# Shaping a minibinder against acylphosphatase

The target is acylphosphatase: MSDRPCRRFRVTGRVQGVWFRASTRREAERLGLSGRAVNLADGSVEVVAAGPQAALDALAAWLRRGPPMARVESVDAEDHPDPGMQGFETG

The starting design is an 87-residue minibinder: SNAEIKFFRYAAKFQVKFLRKFAREVGRRKGISVDKFLKEIDKLEKKLKKVLKKAKKMKNPKKFLYKKSSEGEDDFDDLYNKIKRAR

Backbone model:
Amino acid sequence: MSDRPCRRFRVTGRVQGVWFRASTRREAERLGLSGRAVNLADGSVEVVAAGPQAALDALAAWLRRGPPMARVESVDAEDHPDPGMQGFETG
Amino acid sequence: SNAEIKFFRYAAKFQVKFLRKFAREVGRRKGISVDKFLKEIDKLEKKLKKVLKKAKKMKNPKKFLYKKSSEGEDDFDDLYNKIKRAR
Repeated sequence: MSDRPCRRFRVTGRVQGVWFRASTRREAERLGLSGRAVNLADGSVEVVAAGPQAALDALAAWLRRGPPMARVESVDAEDHPDPGMQGFETG
Repeated sequence: SNAEIKFFRYAAKFQVKFLRKFAREVGRRKGISVDKFLKEIDKLEKKLKKVLKKAKKMKNPKKFLYKKSSEGEDDFDDLYNKIKRAR
């Protein structure tokens, strides 16, 4: 299987309980990205997304804003192996 | 407050649509009935619509909607996991 570009984002701030994961899925689907958004125990949200580099850049920019009720403090990004997901899930 | 109500409505509608699609896909893939889950999703949708009705009557619904958003995400997570584990 060919590897698509894939990034892992760790999003901190007031990002849980504000529909952050659902909003990220909507944006990822609009951009044609596959992956997941998951609440972590420390209060952050982990986003893993795979697809074209331009779409990943656009998602990164969107994550810095988030949905209206969110207060994003930081978005840390790193390259990540493509896990091969074919949709965008939340967890 | 108008923006928060609009966003809550949009996010809730999107999540309900996602859960229905997910339930039907699981049912098709595993060869099981999902009528029980679809009824649970309907109940959750009705609950969220009641939240919106109440929020529209409030002078300052922001704190109320924040609390209900957190509860809504928990409800969605619980139901998602039930569907995922269906046999």

All structures here are modeled, so every effect on binding is a prediction rather than a measurement.

## Helix 3 and the target's Trp19 loop

Does changing the binder's Ser69 to Ala loosen its hold on the target? No, the predicted hold becomes firmer. The starting design has no reliable placement, whereas Ala69, on helix 3, rests against the target's Trp19 and Met69. Dropping the hydroxyl leaves a methyl group, which probably suits these greasy neighbors better. The change carries forward.

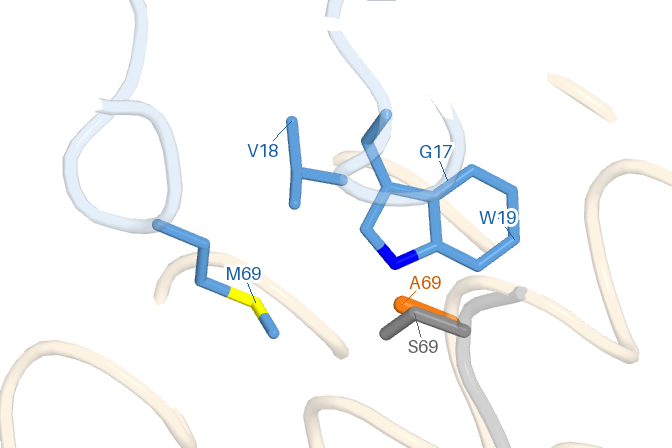
Ser69 to Ala, with the old side chain in gray, the new one in orange, and target residues Gly17, Val18, Trp19 and Met69 in blue. The close-ups each come from a single predicted structure, whose polar contacts are dashed; the text follows the consensus of the predictions, so the two can differ.

Say we build Gln15 to Ser and Glu73 to Asp into the binder: gain, loss or no real change? A predicted loss. In the best design so far, Gln15 on helix 1 touches the target's Trp19 and Ala22 and hydrogen-bonds to Arg25. Glu73 on helix 3 bonds to the target's backbone at Gly17, Trp19 and Phe20 and forms a salt bridge with Arg21. With both shortened, the binder finds no convincing position, perhaps for lack of reach. Neither change is kept.

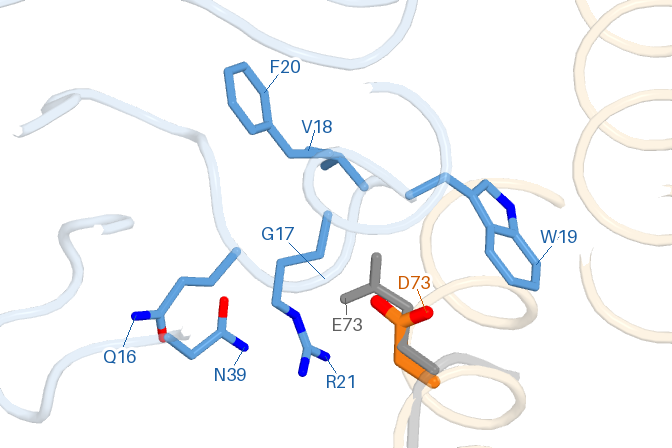
Glu73 to Asp, overlaid on the earlier design's pose, near target Gly17, Trp19, Phe20 and Arg21.

True or false: Tyr66 to Phe, Phe76 to Ala and Tyr80 to Gln together strengthen binding? True, modeled binding improves. All three sit on helix 3. Phe66 loses a hydrogen bond to the backbone of target Met69 but adds contact with Val18. Ala76 gives up a glancing touch on the target's Arg25 and Thr90, and Gln80 bonds to the backbone of Thr90, a residue the tyrosine only grazed. This step cannot divide the credit, and all three carry forward.

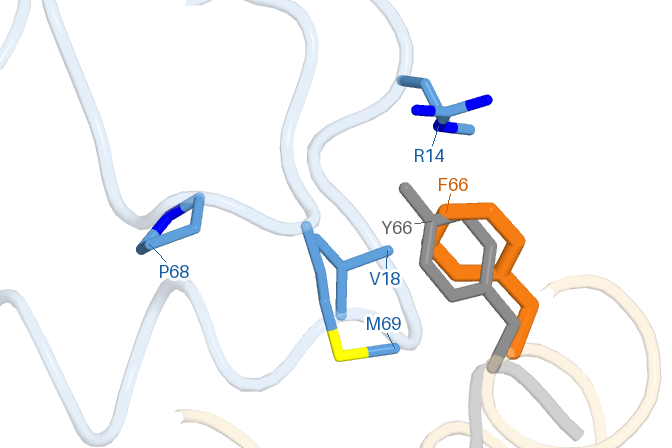
Tyr66 to Phe beside target Arg14, Val18, Pro68 and Met69.

Does a variant with Ala69 to Asp and Glu73 to Tyr bind less or more avidly than the best design so far? Far less avidly, by prediction, and without a dependable pose. Aspartate puts a charge where alanine met target Trp19, while tyrosine replaces the carboxylate that gripped the target's loop backbone. Either could be responsible, and both are dropped.

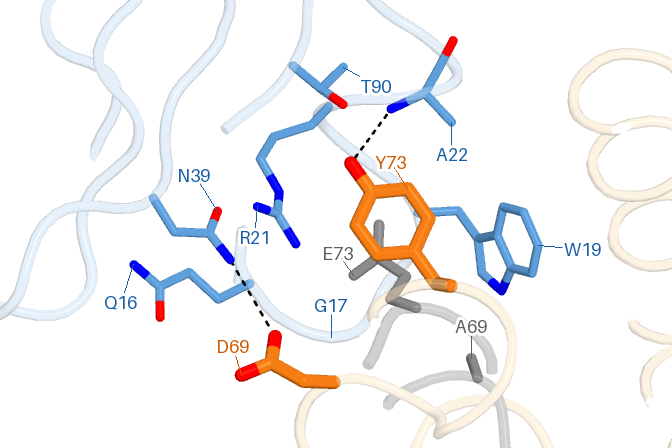
Glu73 to Tyr and Ala69 to Asp, with target residues including Gly17, Trp19 and Arg21.

## Around the target's Met69 and Thr90

Do Phe8 to Gln and Leu65 to Tyr reduce the binder's hold? Yes, the predicted hold is reduced. On helix 1, Gln8 trades ring packing on target Trp19 for a hydrogen bond to it and contact with Met69. On helix 3, Tyr65 loses leucine's faint touch on that methionine. The binder's Phe7 and Ala69 also slip off Trp19, suggesting that the new bond cannot repay the lost nonpolar contact. The pair is set aside.

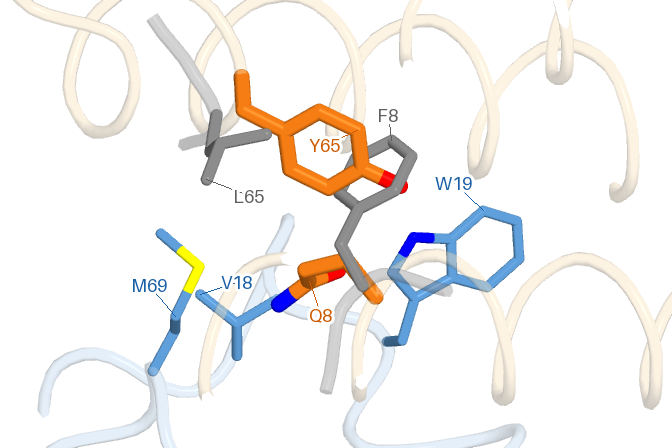
Phe8 to Gln and Leu65 to Tyr near target Val18, Trp19 and Met69.

Suppose we change Phe66 to Tyr: gain, loss or neither? A computed gain. The ring still lies against the target's Arg14, Val18 and Met69, and the hydrogen bond to Met69's backbone returns. The hydroxyl seems to add an anchor at no cost in packing, so the earlier triple change probably owed its benefit to position 76 or 80. Tyr66 stays.

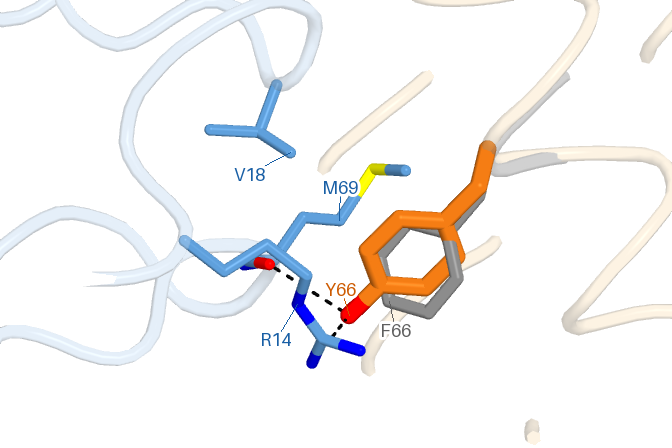
Phe66 to Tyr with target Arg14, Val18 and Met69.

True or false: Gln80 to Tyr strengthens binding? False; predicted binding gets much weaker, and the binder no longer has a clear placement. Gln80 only brushes target Thr90 in the best design so far, so its contacts do not explain a loss this large. The ring may be too bulky beside that strand. Gln80 remains.

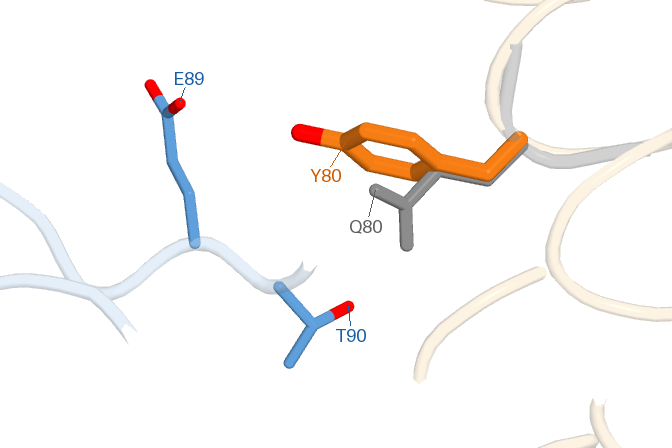
Gln80 to Tyr, overlaid on the earlier design's pose, beside target Glu89 and Thr90.

## Helices 1 and 3 around the target's Trp19

Is binding less or more avid with Tyr10 to His, Ala11 to Leu and Ser70 to Phe? Far less avid in the prediction, with no trustworthy pose. Beforehand, Tyr10 bonds to target Arg26, Ala11 nestles against Trp19, and Ser70 shares a backbone hydrogen bond with Gly17. Enlarging two small residues so near the target could crowd the interface, though no change is tested alone. All are discarded.

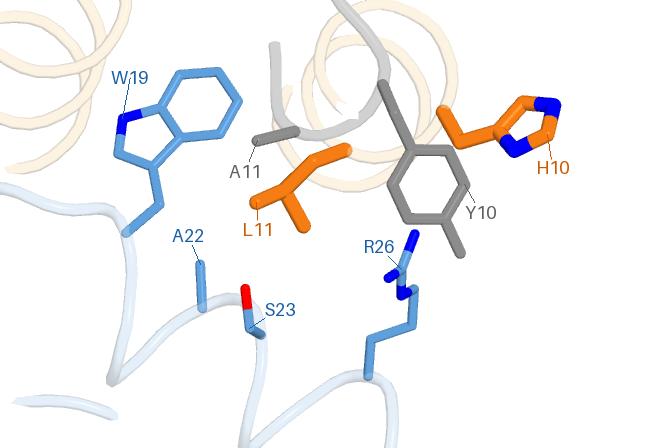
Ala11 to Leu and Tyr10 to His, with target Trp19, Ala22, Ser23 and Arg26.

Does Glu73 to Asp, on its own, weaken the hold? No, the modeled hold is about the same. Aspartate keeps the salt bridge to target Arg21 and still bonds to the backbone, exchanging Phe20 for Val18. A shorter acid apparently serves, which casts suspicion on Gln15 to Ser in the earlier pair, although the design has since changed. Glu73 is retained.

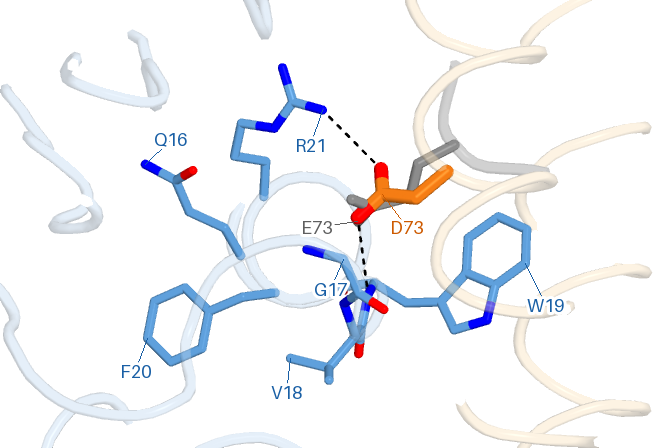
Glu73 to Asp beside the target stretch from Gln16 to Arg21.

Say we change the binder's Ala69 to Trp: gain, loss or no real change? A large predicted loss. Alanine fits against target Trp19, while the tryptophan variant cannot be placed with confidence. There is probably too little room here for an indole ring, however hydrophobic it is. Ala69 stays.

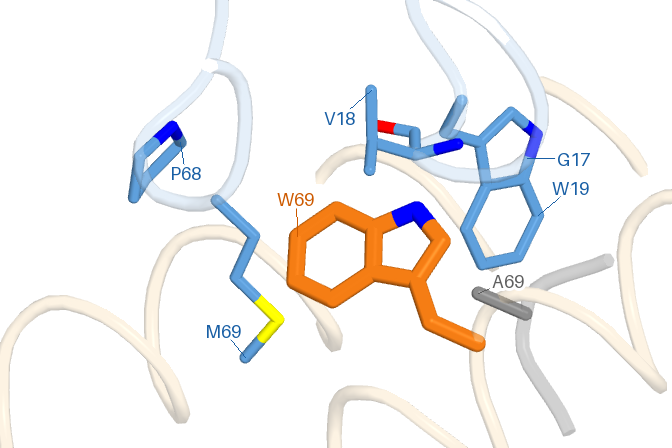
Binder Ala69 to Trp, with target Gly17, Val18, Trp19, Pro68 and Met69.

True or false: Leu65 to Ile strengthens binding? False; computed binding is essentially unchanged. Both isomers merely skim target Met69, so moving the side chain's branch point probably matters little. The design keeps Leu65.

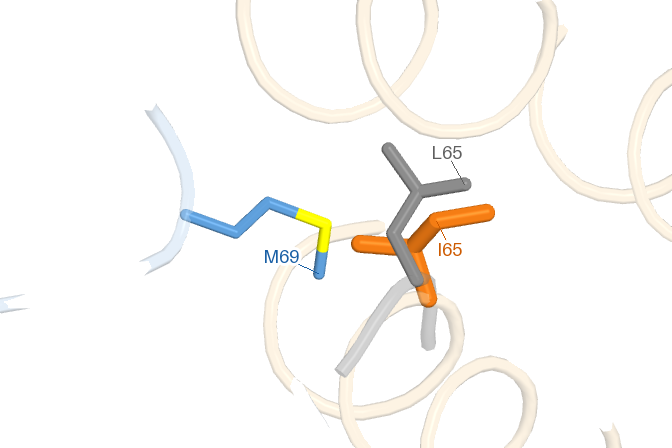
Leu65 to Ile next to target Met69.

## The target's helix and its surroundings

Does a variant with Tyr10 to Glu and Phe18 to Tyr bind less or more avidly than the best design so far? More avidly, the prediction says. On helix 1, Glu10 gives up tyrosine's packing and hydrogen bond with target Arg26, while Tyr18 leans on target Arg25 as phenylalanine did. These contacts do not explain the gain, though an acid near two arginines might help through longer-range attraction. Both changes carry forward.

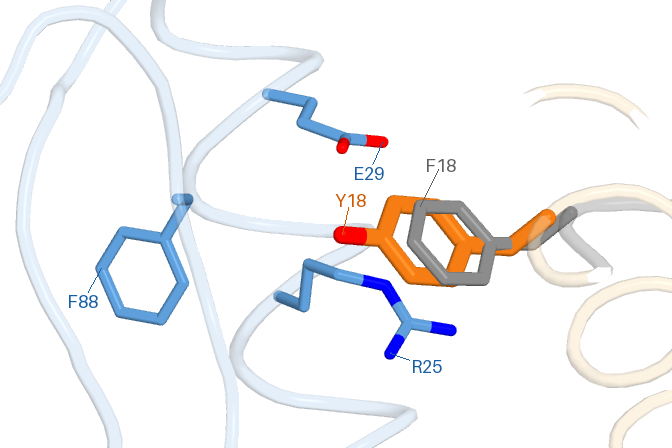
Binder Phe18 to Tyr with target Arg25, Glu29 and Phe88.

In this new background, does Gln80 to Tyr reduce the hold? Yes, the predicted hold is greatly reduced. Glutamine's hydrogen bond to the backbone of target Thr90 gives way to a marginal touch on Glu89 and Thr90. A slim, flexible amide seems better able to meet this strand than a rigid ring. Gln80 stays.

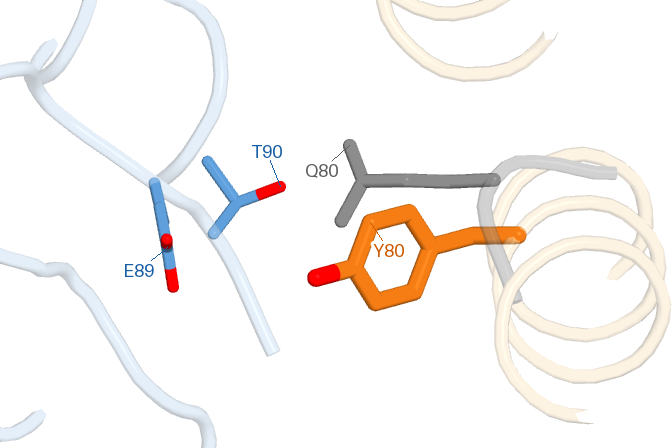
Gln80 to Tyr beside target Glu89 and Thr90.

Suppose we combine Phe7 to Tyr, Leu65 to Val and Ala69 to Met: gain, loss or neither? A modeled loss. Tyr7 gains hydrogen bonds to target Ser23 and the backbone of Val18 and Trp19, but stops packing against Trp19. Val65 loses touch with the target, and the binder's new Met69 contacts Trp19 and bonds to it through its own backbone. Lost ring packing or extra bulk may outweigh the added bonds. None of the three is kept.

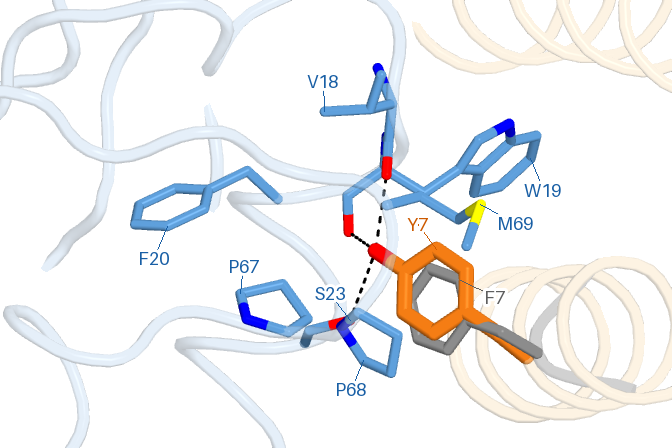
Phe7 to Tyr among target residues including Val18, Trp19, Ser23, Pro67 and Pro68.

True or false: Gln15 to Ser with Gln80 to Tyr strengthens binding? False; binding is expected to be far weaker, and no settled pose emerges. The binder gives up the glutamines that met target Trp19 and the Thr90 backbone. Tyr80 alone already brings a large loss, so this step says little about Ser15. Both glutamines remain.

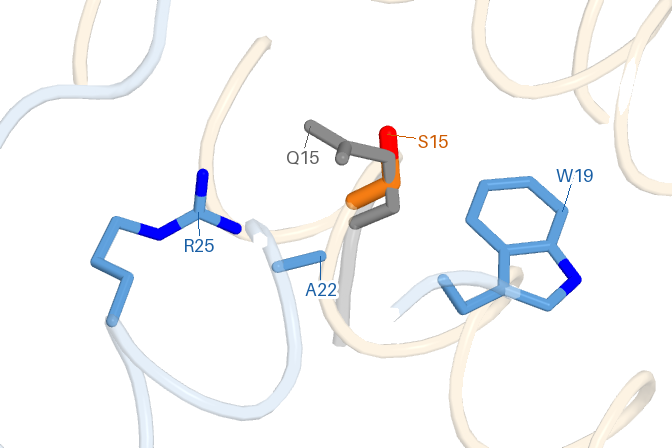
Gln15 to Ser, overlaid on the earlier design's pose, near target Trp19, Ala22 and Arg25.

## Helix 3 and the target's Arg21

With Glu10 and Tyr18 now in the binder, does Glu73 to Asp make binding less or more avid? About equally avid, by prediction. Aspartate loses the backbone bond to target Phe20 but keeps those to Gly17, Val18 and Trp19, along with the Arg21 salt bridge. The carboxylate seems to matter more than its exact reach. Glu73 stays.

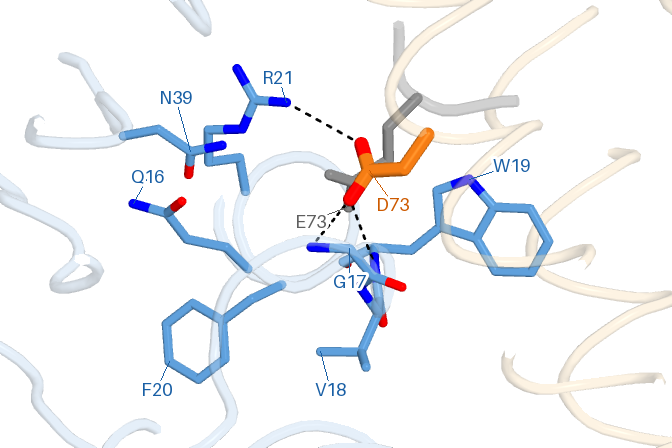
Glu73 to Asp with target Gln16 through Arg21 and Asn39.

Does Asp77 to Ala loosen the binder's hold? Yes, the computed hold falls sharply. Asp77 forms a salt bridge with target Arg21, whereas alanine makes no lasting contact. The binder's Glu4 also stops packing against target Met69, and Glu73 against Gly17. The charge pair looks important even with another acid facing the same arginine, and Asp77 is kept.

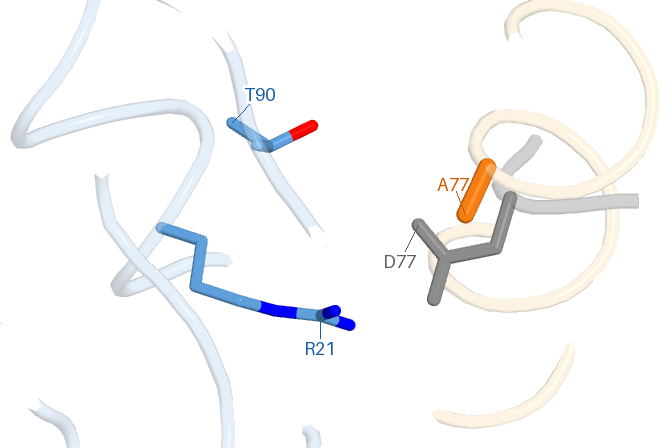
Asp77 to Ala near target Arg21 and Thr90.

Say we pair Glu73 to Asp with Ala76 to Ser: gain, loss or no real change? A large predicted loss. Asp73 still pairs with target Arg21, but its backbone bonding shrinks to Trp19, and the binder's Ala69 loses contact with that tryptophan. Position 76 makes no steady contact before or after. A looser grip on the loop may be the cause, and the pair is dropped.

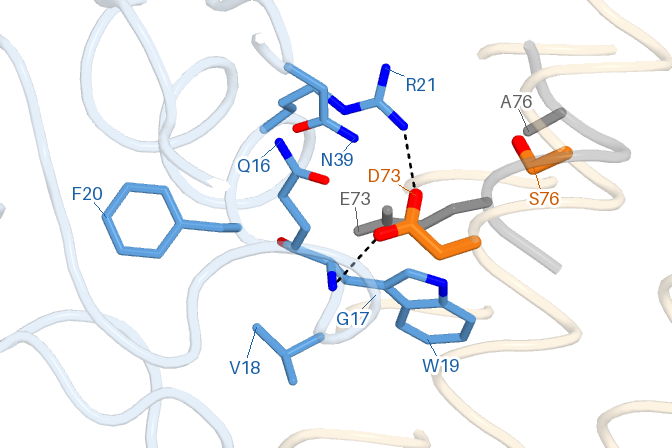
Glu73 to Asp and Ala76 to Ser, with target Gln16 through Arg21 and Asn39.

True or false: Ala76 to Ser alone strengthens binding? False; predicted binding is essentially unchanged. Neither side chain engages the target, and Ala76 stays. Ser76 and Asp73 are thus each tolerated in this design yet costly together, for reasons the contacts leave unclear.

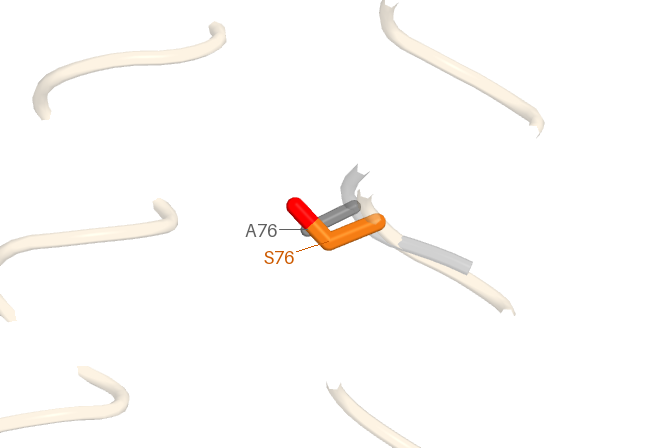
Ala76 to Ser, with no target residue close enough to draw.

## The whole interface

The best design overall is the one reached with Tyr10 to Glu and Phe18 to Tyr. It also carries Ser69 to Ala, Phe76 to Ala and Tyr80 to Gln. It has a confidently modeled interface and is predicted to bind far better than the start.

Its sequence is: SNAEIKFFREAAKFQVKYLRKFAREVGRRKGISVDKFLKEIDKLEKKLKKVLKKAKKMKNPKKFLYKKASEGEDDADDLQNKIKRAR

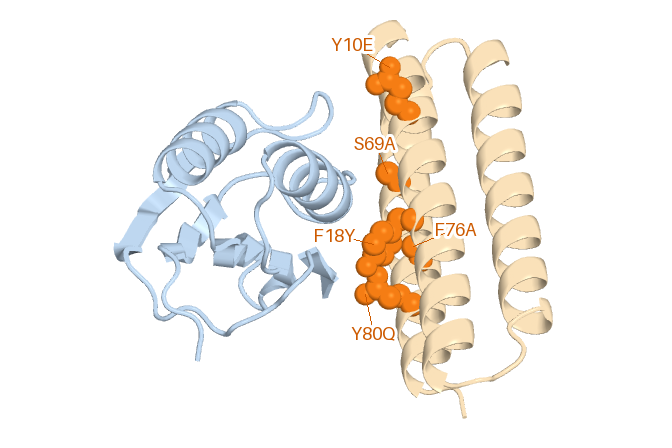
The final complex, with the target in pale blue, the binder in pale orange, and side chains that differ from the start as orange spheres.

The predictions favor a largely nonpolar cradle for target Trp19, built from the binder's Phe7, Phe8, Ala11, Gln15, Leu48 and Ala69. The clearest preference is at binder position 69, where small, nonpolar alanine beats both serine and tryptophan. Support for phenylalanine at 7 and 8, alanine at 11 and glutamine at 15 comes only from combined changes.

Around that cradle, they favor well-placed polar groups: an acid at 73 for the target's loop backbone and Arg21, aspartate at 77 for the same arginine, tyrosine at 66 for the backbone of target Met69, and glutamine at 80 for that of Thr90. The binder's Glu10 and Tyr18 are favored as a pair.

The predictions argue against bulk at binder position 69, tyrosine at 80 and losing the acid at 77. They also warn against trading packing on Trp19 for extra hydrogen bonds, and against assuming that individually harmless changes, such as Asp73 and Ser76, stay harmless together.